Shaping a nanobody against a single-stranded DNA-binding protein

The surface this nanobody covers is a short helix and the strands beside it, on a single-stranded DNA-binding protein from the PVC group of bacteria. All structures here are computed, and each outcome comes from comparing predicted interfaces, with nothing measured.

Target sequence: MASLNKVYLIGNLTRKPELRYTPSGTPVAEFGLAVNRHYTTSGGEKRRDTCFVEVTVWRNKAELCYEHLDKGSPIFIEGRLELDTWETRNGERRSKLRVVADNLQLLSKNDKRNSDDDADMDYDEVDEEQKED

Starting nanobody: EVQLVESGGGLVQPGGSLRLSCAASGSTISNYRVAWYRQAPGKGRELVAGILTKGKIFYADSVKGRFTISRDNAKNTLYLQMNSLRPEDTAVYYCAFTEYNIRGNNQRTYWGQGTLVTVSS

The predicted pose of the binder on its target:
């Protein structure tokens, strides 16, 4: 059966990444991402919506996110959707979609794009998806 | 070229202590993510403790409260103080220095030769 689960996002972090380690020692970082959408209403007015998503990053990239990103930092994410499901203490089922990054690129702040630092930003092409916790 | 030499391993009884050292040459320790790994017979290599480039320290749950990682930038040396040792801590211990740029390309991990720690009665 063919399937596809892929998400591409550019947005800004809503908070400093949280970094933790699994019992086996694998790093994981979590943060929110604000993604804006601009559109024009039928009446010609320009509007902006913001979509908030939770992002999870594993392994070396998690540590990079923690060390280099803060609230407001811009980032490019290539990843997949995953649904977390759990049960609260009261027995209520809860669920939450999150984006798990397969690849990412730290984006530079705009007014410094002429600096040499911007030239170093590339996608990480290391295969992270083959390693599961 | 970065070279790493571990020392301080040996045979110790349960409850004992050892201090591992990892002397680095060829580059400055403060520029790296530095860590100790271990590999028990028949098992995969696992992360024990690390210090991220900006100084955040991590411990595996199995060693928290018993092991202490530290570095001495003047001596270019990484340490692992191991207290309250248990038979399950028996492994070859490796130090590892990882350099990666902000984009994660060109990651390079340098490994030492390993030092054996045996904990048995």

Residues are numbered sequentially along each chain, without an antibody numbering scheme. At the start, the binder's CDR1 and CDR2 meet target helix residues E63, Y66 and E67 and strand residues L19 and Y21. CDR3 reaches target N60, E63, L64, H68 and L106. All mutations are in the binder, and each mutant is built on and compared with the reference, the best design so far.

Q: What happens with T53I and F58E in CDR2 and I102R in CDR3?

A: The modelled interface deteriorates sharply. Binder T53 made a backbone hydrogen bond to target E67, F58 lay against target Y21, and I102 against target H68 and L106. The mutant has no reliable placement, so its contacts are unknown. Putting charges at two hydrophobic contacts is a plausible cause.

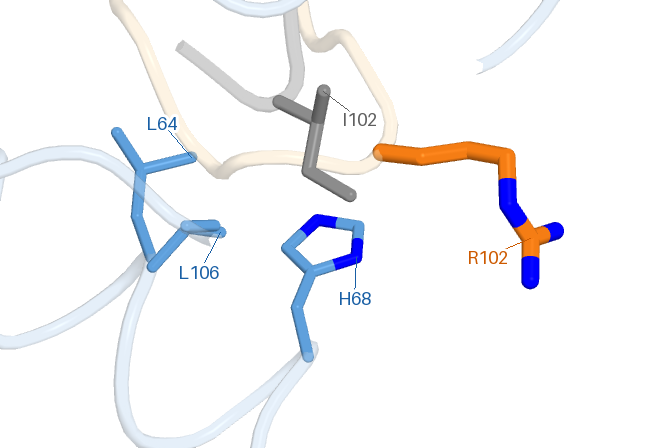
I102R overlaid on the reference pose near target L64, H68 and L106, with the old side chain gray, the new one orange and target residues blue. Only one of the repeated predictions is pictured each time, with dashes for its possible hydrogen bonds; some don't hold up in repeat predictions, and the text doesn't count them.

Q: How does R33H in CDR1 fare alongside R103M and N105S in CDR3?

A: It scores below the reference. Binder R33 formed a salt bridge with target E63, while R103 only grazed target A119 and N105 had no stable partner. The new pose is uncertain, but histidine, shorter and mostly neutral, would be a poor substitute in that salt bridge.

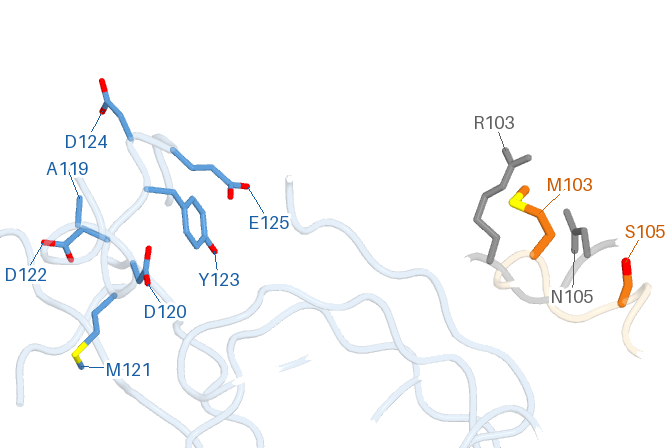
R103M and N105S beside target residues A119 to E125.

Q: What do N101Y, N105Q and Q107H, all in CDR3, do?

A: They are predicted to diminish binding greatly. Binder Q107 rested against target N60, N101 brushed target L64, and N105 was free. No dependable pose emerges. The new rings might crowd the helix, though the old contacts explain little.

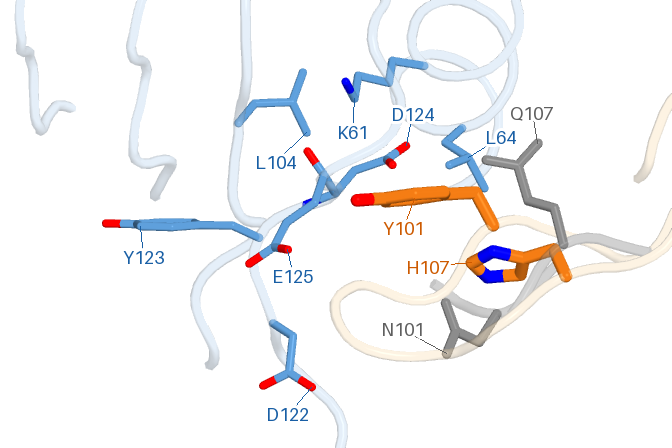
N101Y and Q107H overlaid on the reference pose, with target K61, L64 and L104.

Q: What follows from T53H and K54V in CDR2, plus N101F?

A: This mutant is expected to be a much weaker binder. Binder T53 and K54 both hydrogen-bonded to target E67, and N101 lightly touched target L64. The model cannot settle on a new pose. Valine lacks lysine's charge and hydrogen-bonding side chain, which may loosen the hold on E67.

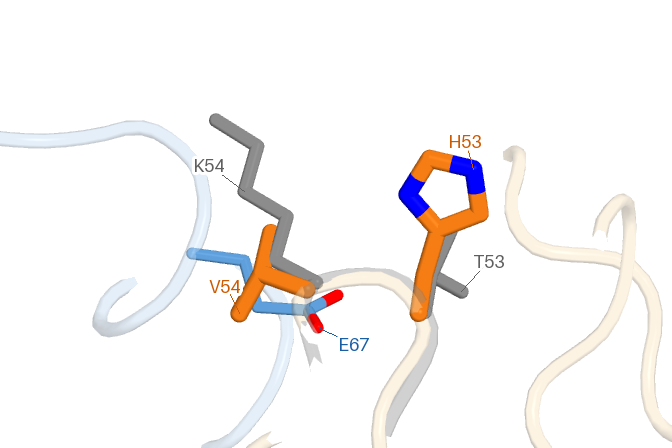
K54V and T53H overlaid on the reference pose at target E67.

Q: What about L52I in CDR2, with I102M and R103K?

A: The mutant scores far below the reference, with no trustworthy pose. Binder L52 nestled against target E63, Y66 and E67, I102 met target H68 and L106, and R103 was peripheral. All the swaps keep their chemical class, so shape may matter: isoleucine, for instance, branches closer to the backbone than leucine.

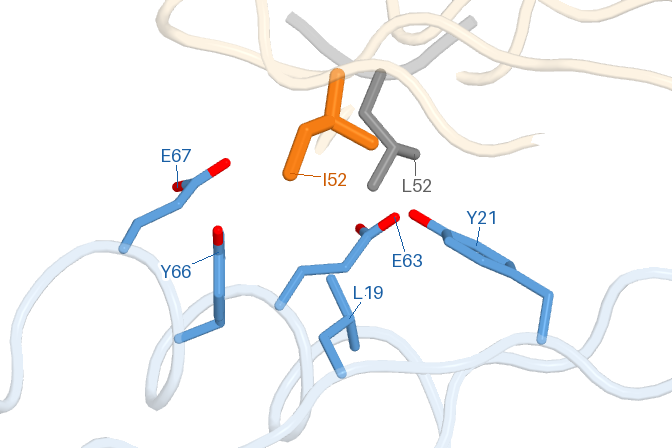
L52I among target L19, Y21, E63, Y66 and E67.

Q: How does the design respond to F58L, Y100M and I102V?

A: The modelled interface deteriorates, and its arrangement becomes uncertain. Binder F58 contacted target Y21, Y100 hydrogen-bonded to target E63 and covered L64, and I102 met target H68 and L106. Each replacement is smaller, so the combined loss of hydrophobic surface may be responsible.

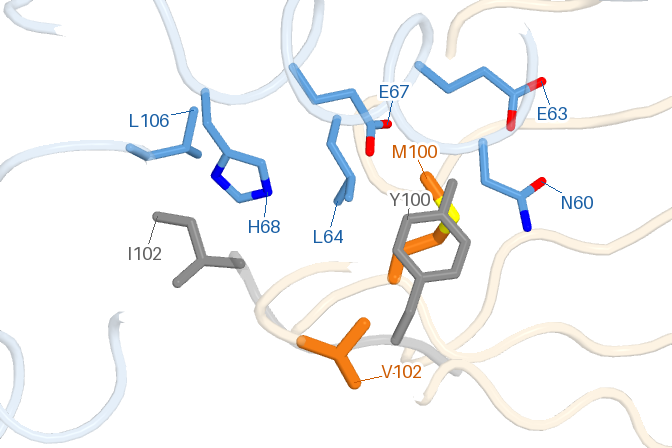
Y100M and I102V overlaid on the reference pose, with target E63, L64, H68 and L106.

Q: What is the effect of Y100L, I102W and R108K in CDR3?

A: They are predicted to boost binding, and this mutant becomes the reference. The pose shifts. Binder L100 gives up tyrosine's hydrogen bond to target E63 but lies against N60 as well as L64. Where I102 touched target H68 and L106, W102 spreads over L64, C65, H68 and L104. Position 108 has no lasting contact before or after. The broad indole ring plausibly suits this largely nonpolar patch between helix and strand, though its share cannot be separated.

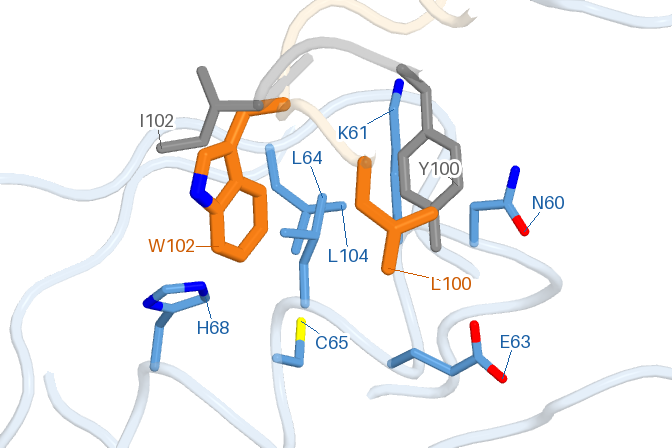
I102W and Y100L with target N60, E63, L64, C65, H68 and L104.

Q: What comes of W102Y, R103G and N105L?

A: The modelled interface deteriorates badly. In a shifted pose, binder Y102 keeps target L64 and H68 and reaches L106, but loses C65 and L104. Binder L100 also slips off target N60. G103 loses arginine's faint contact with target D118, and position 105 stays free. Tyrosine may fill the patch less well, and glycine may slacken the loop.

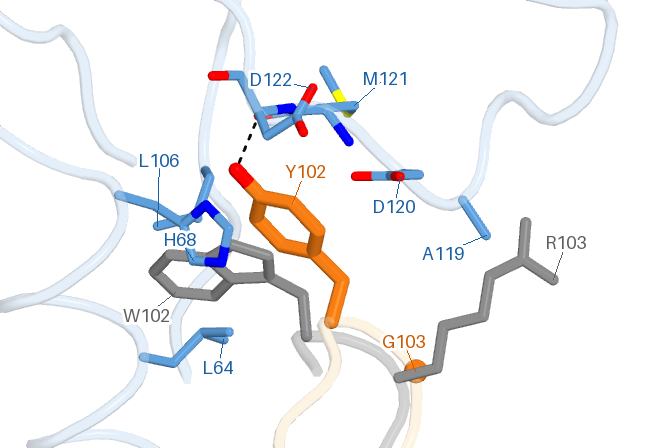
W102Y and R103G with target L64, H68, L106 and A119 to D122.

Q: How do R33Y and W102R compare with the reference?

A: They score far below it, and no convincing pose is found. Tyrosine cannot reproduce binder R33's salt bridge to target E63. Arginine brings a charge to where W102 covered target L64, C65, H68 and L104. Either change could be costly.

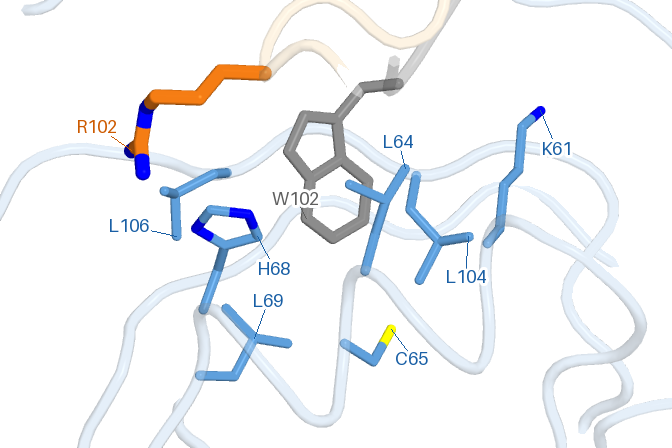
W102R overlaid on the reference pose, with target L64, C65, H68 and L104.

Q: What results from L100Y, W102F and R103N?

A: A weaker binder is expected. Binder Y100 retains target L64 but loses N60. F102 keeps the tryptophan's partners and adds target L69, Q105 and L106. N103, replacing an arginine that skimmed target D118, touches target Q105 and L106 and hydrogen-bonds to the L106 backbone. These wider contacts do not explain the decline, although the lost N60 contact may contribute.

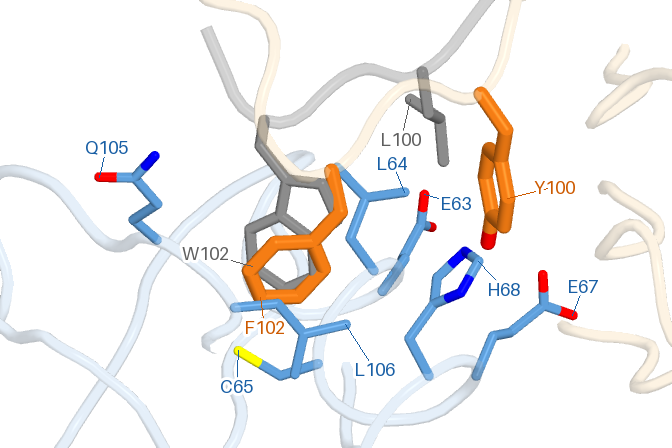
W102F and L100Y with target L64, C65, H68, Q105 and L106.

Q: What happens on combining R33L, L52E and G104Y?

A: Predicted binding diminishes steeply, leaving no reliable pose. Binder R33 loses the charge that paired with target E63. L52, which sat against target E63 and E67, becomes an acid that would probably repel both. A bulky ring also replaces G104, which just reached target K61.

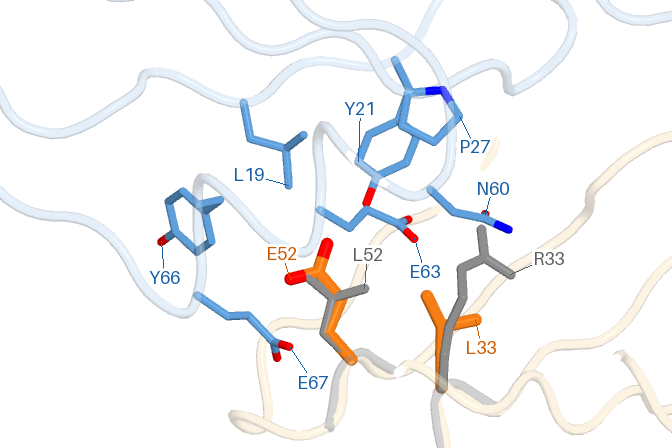
L52E and R33L overlaid on the reference pose, with target E63, Y66 and E67.

Q: How does L52I fare with N101Y and R103I?

A: It scores well below the reference, by a large margin, and cannot be placed with confidence. Binder L52 contacted target E63 and E67, whereas N101 and R103 only brushed target L64 and D118. L52I and N101Y have each appeared in an earlier losing mutant, so both are suspects.

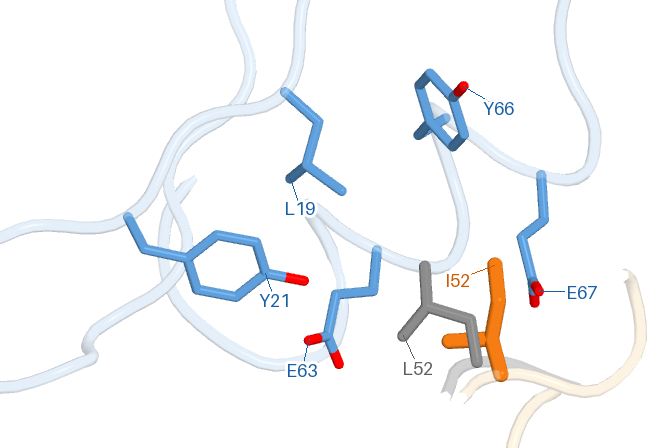
L52I overlaid on the reference pose, with target E63, Y66 and E67.

Q: What do T98E, W102S and N105R in CDR3 bring?

A: The modelled interface deteriorates severely, with no settled pose. Binder T98 grazed target N60, and N105 had no regular partner. The likeliest cause is W102S, since a small polar serine cannot span target L64, C65, H68 and L104.

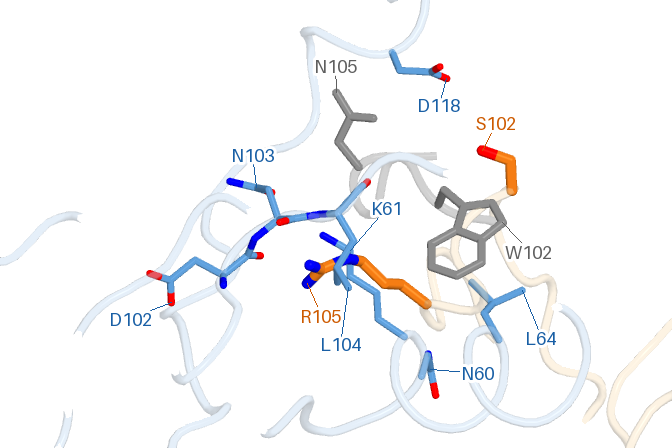
W102S and N105R overlaid on the reference pose, with target N60, K61, L64 and L104.

Q: What is the outcome of K56S in CDR2 and Q107P in CDR3?

A: A stronger binder is expected, and both mutations enter the reference. Binder K56 lay along target L19 and Y66, whereas S56 only grazes Y66. P107 stays against target N60 without glutamine's hydrogen bond, and binder framework residue L47 gains contact with target Y21. Perhaps the shorter side chain lets the framework approach, or proline steadies CDR3.

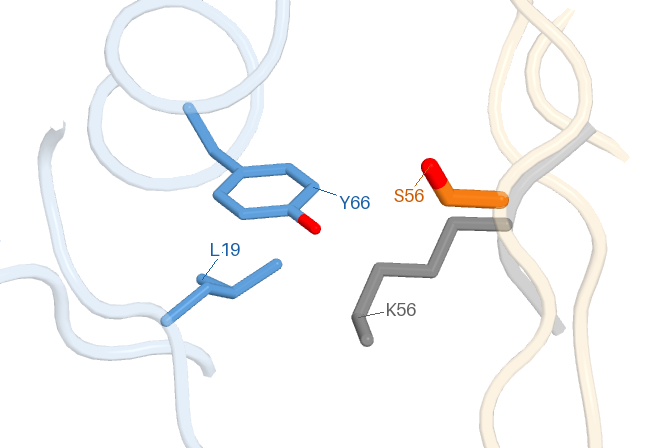
K56S beside target L19 and Y66.

Q: What do L52I and S56I do together?

A: They are predicted to diminish binding heavily, and the new contacts cannot be trusted. Binder L52 sat against target E63 and E67, and S56 was at the edge of target Y66. Every mutant carrying L52I has lost much ground, suggesting that leucine's shape matters, but added bulk at 56 could also be at fault.

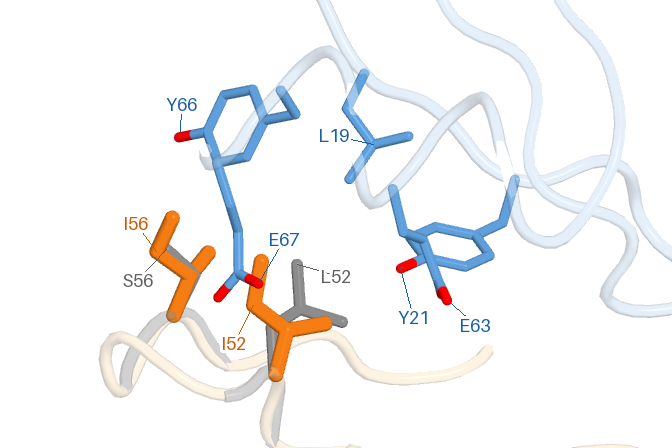
L52I and S56I overlaid on the reference pose, with target L19, Y21, E63, Y66 and E67.

Q: What about T53P in CDR2, with G104S and T109E in CDR3?

A: The modelled interface improves, making this the reference. Binder P53 presses against target E67 in place of threonine's backbone hydrogen bond. Where G104 grazed target K61, S104 makes a backbone hydrogen bond to target N60. Binder N101 and W102 gain backbone hydrogen bonds to target N60 and K61, respectively, while position 109 remains out of contact. Since these bonds involve backbone, a better-seated loop is a reasonable inference, though no single mutation can be credited.

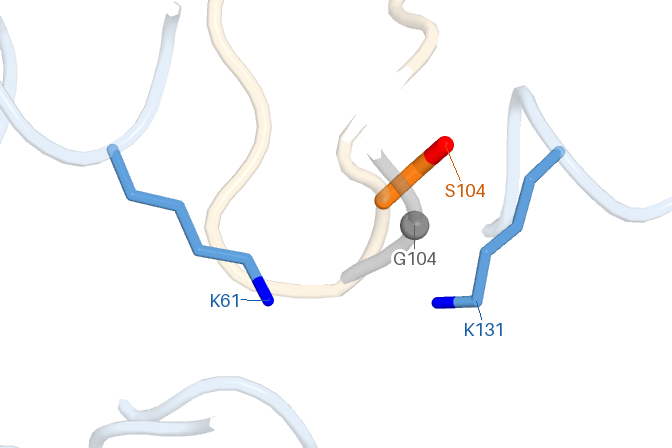
G104S with target K61 and K131, the old binder overlaid on the new pose.

That mutant is the best overall. It carries T53P, K56S, Y100L, I102W, G104S, Q107P, R108K and T109E, and scores far above the starting design, with a confidently predicted interface.

Final nanobody: EVQLVESGGGLVQPGGSLRLSCAASGSTISNYRVAWYRQAPGKGRELVAGILPKGSIFYADSVKGRFTISRDNAKNTLYLQMNSLRPEDTAVYYCAFTELNWRSNNPKEYWGQGTLVTVSS

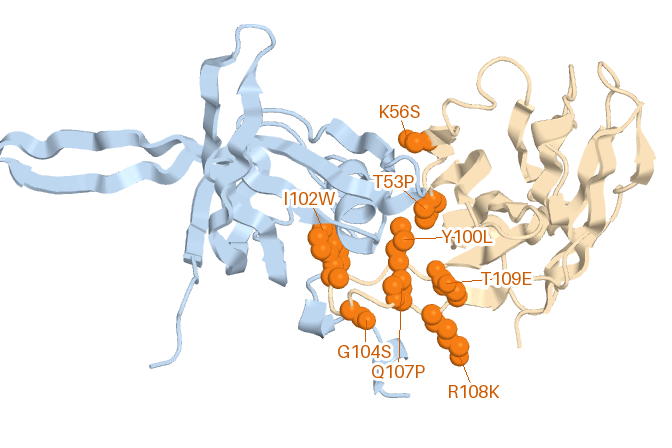
The whole final complex, with the target pale blue, the binder pale orange and side chains that differ from the start as orange spheres.

What does this target want from a binder? Mutations always came in groups, so the preferences are inferred. The predictions favor tryptophan at binder position 102, covering target L64, C65, H68, L104 and L106, with leucine at 100 against target N60 and L64. They also favor a CDR3 that offers backbone hydrogen bonds to target N60 and K61, with N101, S104 and a compact P107.

On the helix's acidic side, the predictions favor binder R33 for the salt bridge to target E63, K54 for hydrogen bonds to target E67, and L52 and P53 for close nonpolar contact. Hydrophobic binder residues F58 and L47 suit target Y21, with a small serine at 56.

They disfavor replacing binder R33, L52 or F58, putting aromatic rings at 101, and placing charged or small residues at 102. Additional contacts are no guarantee of stronger predicted binding, and some side-chain hydrogen bonds can be given up while the modelled interface still improves.